The target was a BLUF domain-containing protein from Sneathiella.

Target sequence: MHYLVYVSSARHLMDEEELLAILETSRSSNTNDYITGMLLYKDGSFMQVLEGEESTIERTYARIAKDRRHEGLILLRKGKTEKRYFPGWSMGFRSVNAEDLKNIPGFQNIKDGRFTDPAIVDNPHIAMTALKAFND

Starting nanobody, numbered sequentially along the chain: EVQLVESGGGLVQAGGSLRLSCAASGFTVSKSIVTWYRQAPGKEREWVAAIYVRGGLYYADSVKGRFTISRDNSKNTVYLQMNSLKPEDTAVYYCNVEILRRGLRLEHYWGQGTQVTVSS

Here is the predicted structure of the unmutated complex.
């Protein structure tokens, strides 16, 4: 079992219809490949964890990297895991704001409010904490 | 108040058919993502089929060609037509609804499940 975490910038601020389309594409691709995880959106930025077979998540990440709805992908972390932290049914999804993040360690000091902030990029454990906090 | 009422489960012979219903109240199903899941004894809950707000239909590989998800907006109900049933389809089937609320928040609701048993 492997995992991978990245952040990226949306090419523009997304509305509800665009985010639903992104979720639809993500879930339709990931569910049959037994990829689970969490996708977060905040203020024109994305943060996602993928869990699954190593070769499958690598292929999925390569496809995601070519998706024209975002840019500036930064791989934060990848590695082995003993089990799925996002067990389940499909890719989780949340569109979040500063209030949703206020009690998550490391996010209280984020200046620009985006997941691509250097404070997150330089400290990937903050990303993992946030992704796990929204795991229902 | 959001409510989901699942029905249509039962005992059926292999090769037979069942139609599951997920009747909704308190929200409009055409404005939500509706997904059928199933859970067999001793196994994790697995995704089966989904219908998205814009009408996109998606199926697990194990059920493609045999199951059809559909939506009747006049009855505010989502259906799962299950044909060519196999013993491996035996499970409790759950309707899951995700409602998009203000601020781009998805609210999740689950039905209580309906038992499907396929005998050989």

All structures and binding effects described here were predicted by a model, and none was measured in an experiment.

The first variant carried Y52R in CDR2, where the binder's Tyr52 lay against the target's Glu24. All told, it was predicted to bind far more weakly than the starting design, which remained the reference. No reliable binding arrangement emerged. Arginine might seem a natural partner for glutamate, but its charge apparently could not replace the broad, flat surface of the ring.

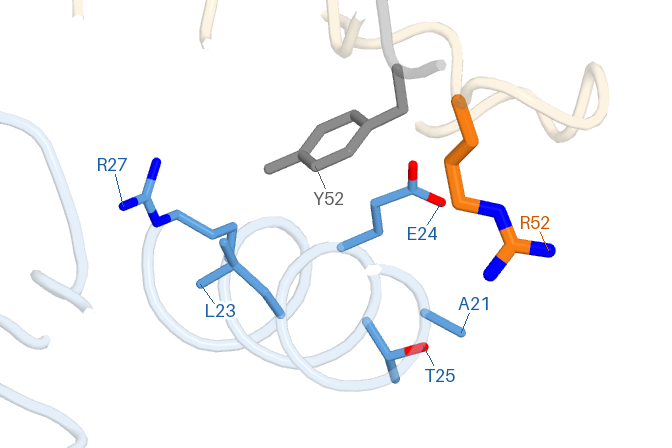
Y52R, with the old side chain in gray, the new one in orange, and target residues Ala21, Leu23, Glu24, Thr25 and Arg27 in blue. Throughout, dashed lines are the polar contacts of just the one model drawn; the text goes by what most predictions agree on, which may be fewer bonds.

The binder was next changed by L106N, at a CDR3 leucine that rested on the target's Phe93. What followed for predicted binding was severe impairment. The model could not place this variant with confidence, perhaps because a polar amide gives up favorable contacts with water when pressed against an aromatic ring.

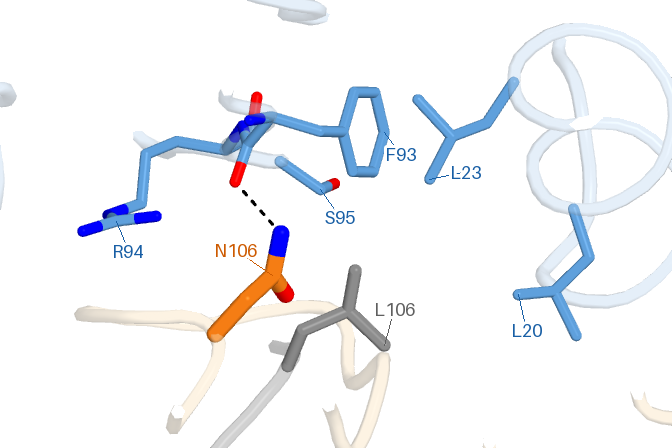
L106N, shown with target residues Leu20, Leu23, Phe93, Arg94 and Ser95.

L106S exchanged the same leucine, the partner of target Phe93, for serine. The modelled complex was likely looser than with the reference. Ser106 found no lasting contact, and the loop's other contacts shifted: binder Leu104 reached Phe93 and binder Gly103 formed a backbone hydrogen bond with target Ser95, but binder Leu100 left target Glu16 and Leu20. Leu106 therefore seemed to help position its neighbors as well.

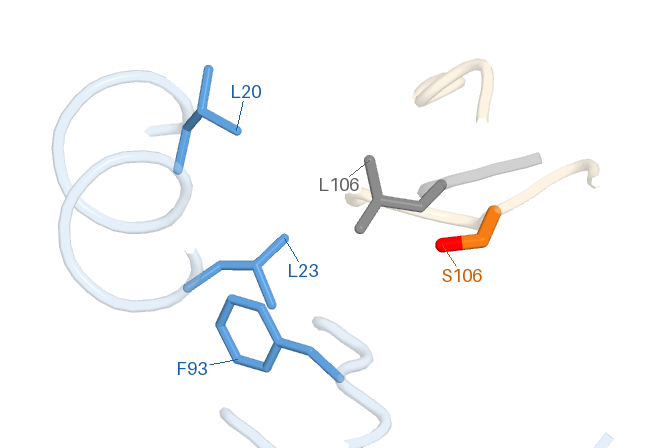
L106S, shown with target residues Leu20, Leu23 and Phe93.

Y52P put proline in place of the binder tyrosine that leaned on target Glu24. With this substitution, the binder appeared in the prediction to underperform the reference by a wide margin. It had no dependable placement on the target. Proline both removes the aromatic ring and constrains the backbone, and either could have been responsible.

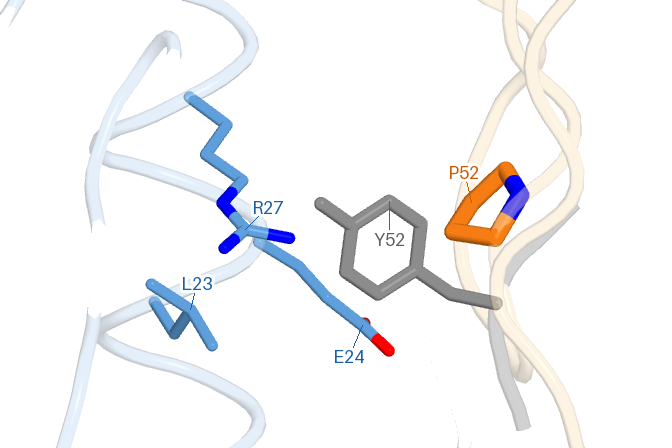
Y52P beside target residues Leu23, Glu24 and Arg27.

R54G removed a CDR2 side chain that only grazed target Glu17 and Ala21. Should the binder carry it, the model indicated, affinity would hold about steady, so the reference was kept. Gly54 made no persistent contact. The arginine had probably contributed little, despite having an acidic residue nearby.

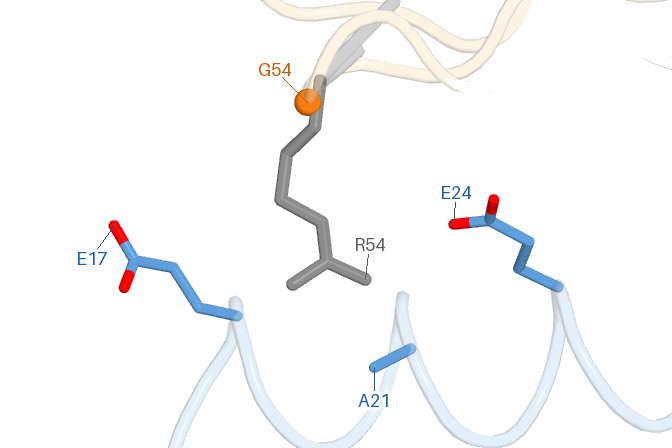
R54G beside target residues Glu17, Ala21 and Glu24.

L104F enlarged a CDR3 leucine that touched target Glu16, Leu19 and Ser95. All told, the variant was predicted to bind much as the reference did, and it was not retained. Phe104 kept those partners, added target Leu20 and Phe93, and made a backbone hydrogen bond to Glu16. However, binder Leu106 lost its hold on Phe93, so gains and losses may have cancelled.

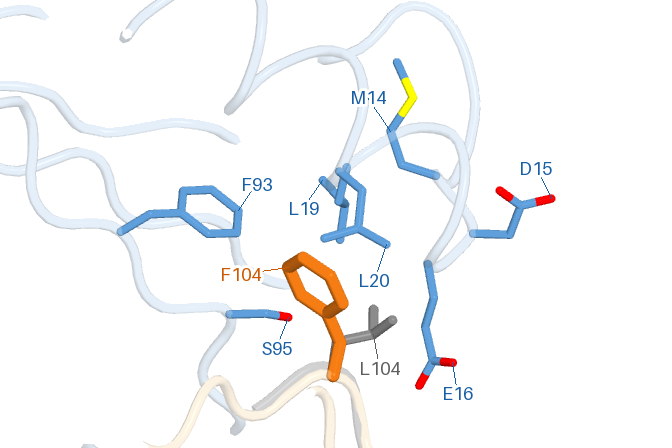
L104F among target residues including Glu16, Leu19, Leu20, Phe93 and Ser95.

The binder was then changed by L104M, at the same leucine against target Glu16, Leu19 and Ser95. The computed result was essentially no net effect on binding, and leucine stayed. Met104 held Glu16 and Ser95 but not Leu19, suggesting that, in this setting, the site accepted hydrophobic side chains of several shapes.

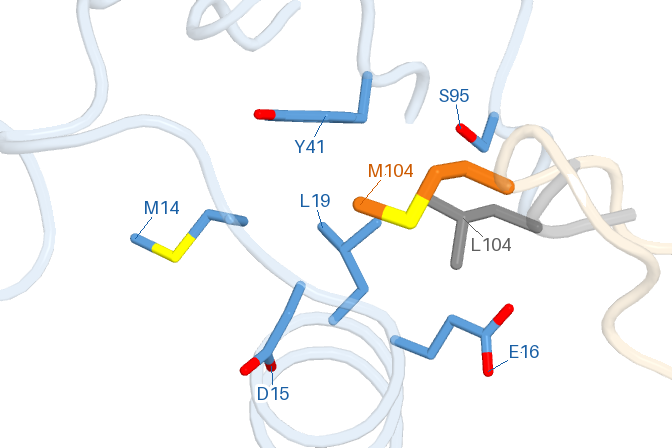
L104M among target residues including Glu16, Leu19, Tyr41 and Ser95.

R105K replaced a CDR3 arginine that formed a salt bridge with target Asp100. The predicted complex was likely no tighter or looser than with the reference, which stood. Lys105 lacked the bridge and sat near the target's similarly positive Arg94. That this cost so little suggested a peripheral site, where water could screen the charges.

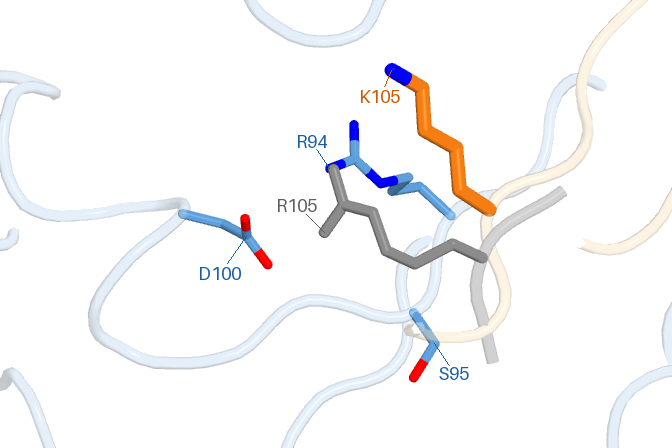
R105K, shown with target residues Arg94, Ser95 and Asp100.

G103T gave a side chain to a CDR3 glycine that just brushed target Ser95. With threonine in place, the binder was predicted to outbind the reference, and this variant became the new reference. Thr103 itself made no consistent contact, but the neighboring binder Arg102 gained a salt bridge with target Glu16. Threonine allows fewer backbone shapes than glycine, so it may have steadied the loop in a useful conformation.

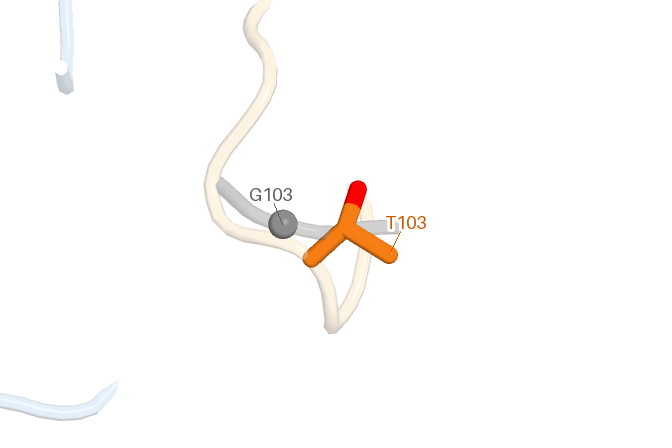
G103T, with no target residue near enough to be drawn.

On this background, L106F placed an aromatic ring where the binder's leucine met target Phe93. Should the binder carry it, affinity was expected to fall, and the substitution was dropped. Phe106 still touched Phe93, and binder Leu104 gained a backbone hydrogen bond to target Ser95, but the bridge from binder Arg102 to target Glu16 disappeared. The bulkier ring may have nudged the loop, implying that size mattered here along with hydrophobicity.

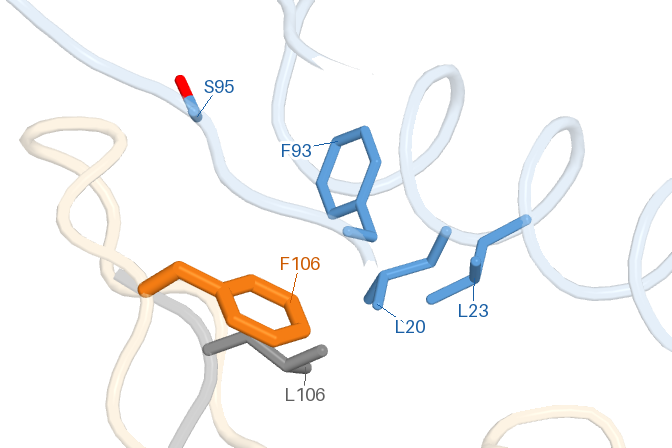
L106F, shown with target residues Leu20, Leu23, Phe93 and Ser95.

Y52K substituted lysine for the binder tyrosine lying against target Glu24. Overall, the variant was computed to bind far more weakly than the reference. As with arginine and proline, no trustworthy complex was found. All three substitutions removed the tyrosine ring, making its loss the simplest explanation.

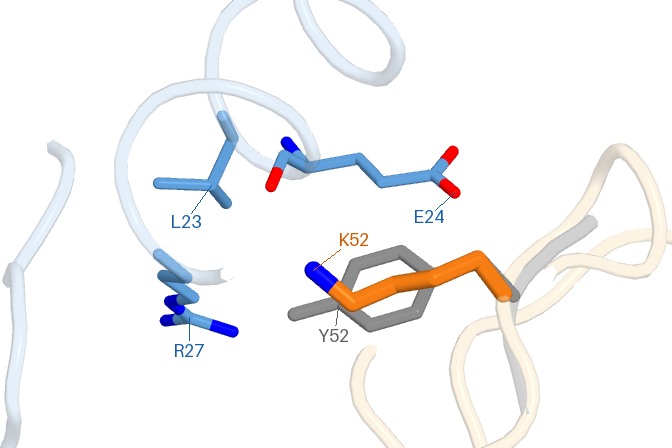
Y52K laid onto the earlier design's pose, with target residues Leu23, Glu24 and Arg27.

The binder was changed by Y58N, at a CDR2 tyrosine that hydrogen-bonded to target Glu24 and pressed against both it and Ser28. What followed was a large enhancement of predicted binding, and the variant, carrying G103T and Y58N, became the reference. Asn58 lay against target Thr31, while binder Asp61 gained contact with target Tyr34, and binder Arg105 was no longer close to target Arg94. The smaller side chain plausibly let the nanobody settle differently along the target helix. Even a residue making a hydrogen bond could thus be worth replacing.

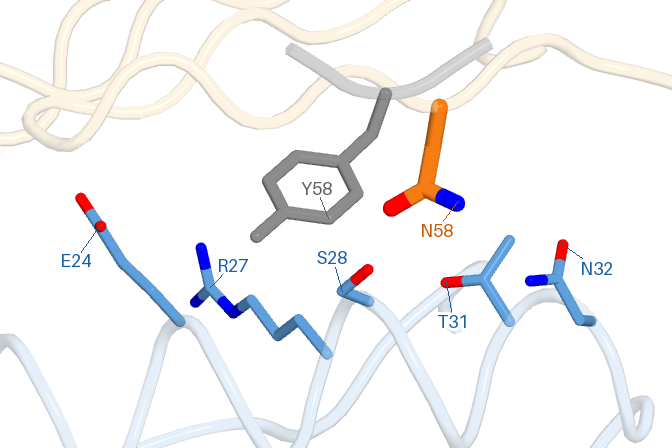
Y58N beside target residues Glu24, Arg27, Ser28, Thr31 and Asn32.

T103G restored glycine at binder position 103, where threonine had no regular partner on the target. The modelled complex was likely much looser than with the reference, so Thr103 stayed. Gly103 made backbone hydrogen bonds to target Glu16 and Ser95, but binder Ile33 lost target Leu20 and Glu24, and binder Thr35 lost target Trp89. A more flexible CDR3 may have let the binder shift, gaining polar contacts at the expense of CDR1 packing.

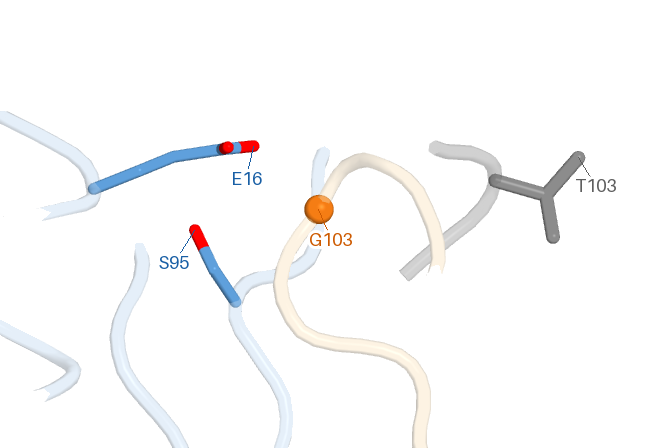
T103G, with the old binder laid onto the new pose, beside target residues Glu16 and Ser95.

L104F was then made in the current reference, where binder Leu104 touched target Asp15, Glu16, Leu19 and Tyr41. With it in place, the binder appeared in the model to fall far short of the reference. Phe104 again reached target Leu20 and Phe93, and binder Arg54 gained a salt bridge to target Glu17, but the same CDR1 contacts vanished as with T103G. The ring probably pulled the binder out of its improved seating. A substitution that had been neutral on one background was costly on another.

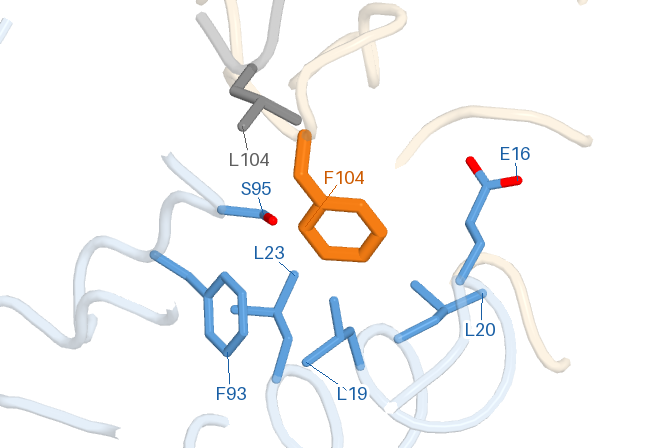
L104F, with the old binder laid onto the new pose, among target residues including Glu16, Leu19, Leu20 and Phe93.

V53A trimmed a CDR2 valine that contacted target Leu20 and made a backbone hydrogen bond to target Glu24. Should the binder carry it, predicted affinity would stay roughly level, leaving the reference unchanged. Ala53 kept the hydrogen bond but not the Leu20 contact. Binder Ile33, Leu100 and His108 gained target Leu23, Phe93 and Trp89, respectively, while binder Thr35 and Tyr37 lost Trp89, apparently an even trade.

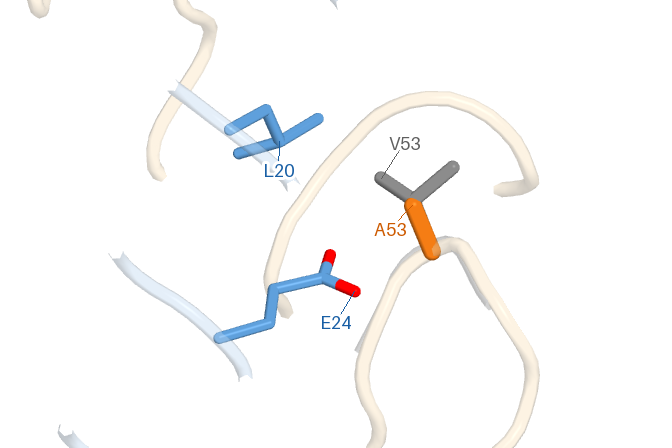
V53A beside target residues Leu20 and Glu24.

I33R introduced arginine in CDR1, where isoleucine sat against target Leu20 and Glu24. All told, this variant was predicted to bind far more weakly, and it was set aside. The model settled on no convincing arrangement. A long, charged side chain probably fitted poorly against Leu20, and the target's positive Arg27 may also have repelled it.

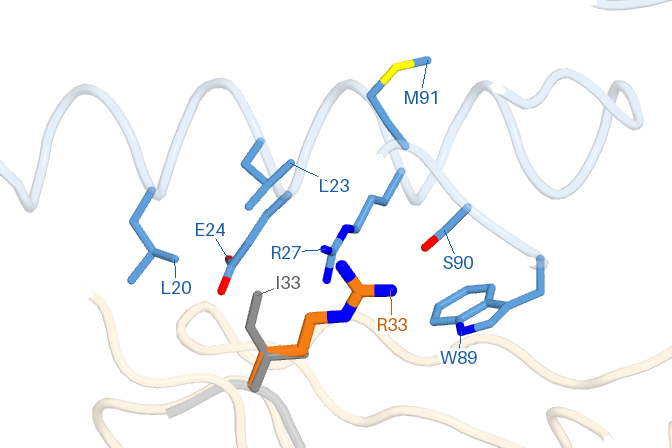
I33R laid onto the earlier design's pose, with target residues including Leu20, Leu23, Glu24, Arg27 and Trp89.

The binder was changed by R102Y, at the CDR3 arginine that lay along target Glu16 and formed a salt bridge with it. The consequence for computed binding was impairment, and arginine was kept. Tyr102 only skimmed Glu16, binder Asp61 lost its packing against target Tyr34, and binder Arg105 again approached target Arg94. Loss of the charge pair was a likely cause.

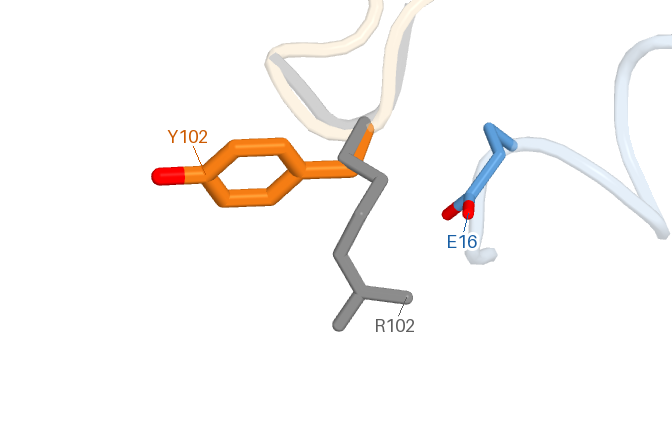
R102Y beside target residue Glu16.

E98F replaced the CDR3 glutamate that formed a salt bridge with target Arg27. The predicted complex was likely far looser than with the reference. The variant could not be positioned reliably, perhaps because phenylalanine added bulk while leaving Arg27 without its countercharge.

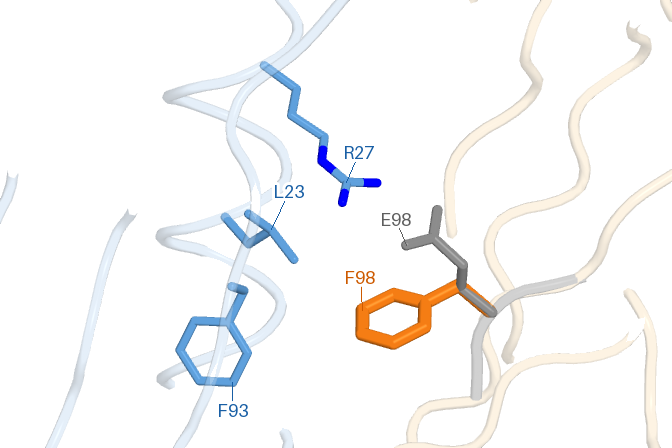
E98F laid onto the earlier design's pose, with target residues Leu23, Arg27 and Phe93.

The best design overall carried G103T and Y58N. It was predicted to bind far better than the starting nanobody, through a confidently modelled interface.

Final sequence: EVQLVESGGGLVQAGGSLRLSCAASGFTVSKSIVTWYRQAPGKEREWVAAIYVRGGLNYADSVKGRFTISRDNSKNTVYLQMNSLKPEDTAVYYCNVEILRRTLRLEHYWGQGTQVTVSS

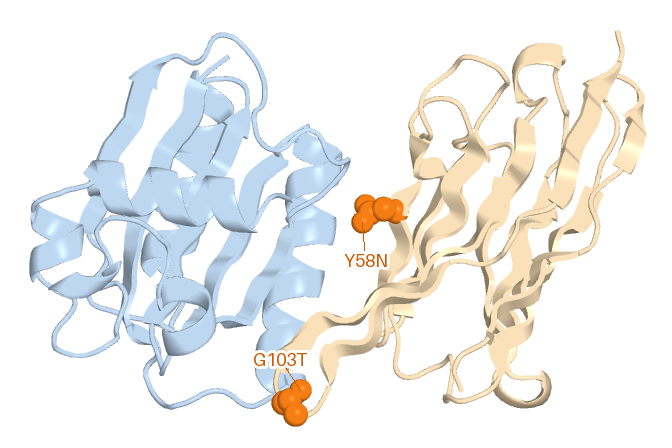
The whole final complex, with the target in pale blue, the binder in pale orange, and side chains that differ from the start as orange spheres.

The predictions favored a binder that covered the target's helical face from Glu16 to Thr31, together with Trp89 and Phe93. On the binder, that meant aromatic Tyr52 against target Glu24, Arg27 and Ser28, hydrophobic Ile33 against target Leu20, and a medium-sized aliphatic Leu106 against target Phe93. Acidic Glu98 and basic Arg102 on the binder paired with target Arg27 and Glu16, respectively. Binder Thr35, Tyr37, Trp47 and Ala50 surrounded target Trp89, and binder Leu100 lay on the helix, although none of these was varied. The model also preferred compact asparagine to tyrosine at binder position 58, threonine to glycine at 103 and, once both were present, leucine to phenylalanine at 104. Positions 53, 54 and 105 tolerated the substitutions tried.

The predictions argued against a positive charge at binder position 33 or 52, proline at 52, polar or bulkier residues at 106, and aromatic replacements for the charges at 98 and 102. They also disfavored extra CDR3 contacts that came at the price of CDR1 packing.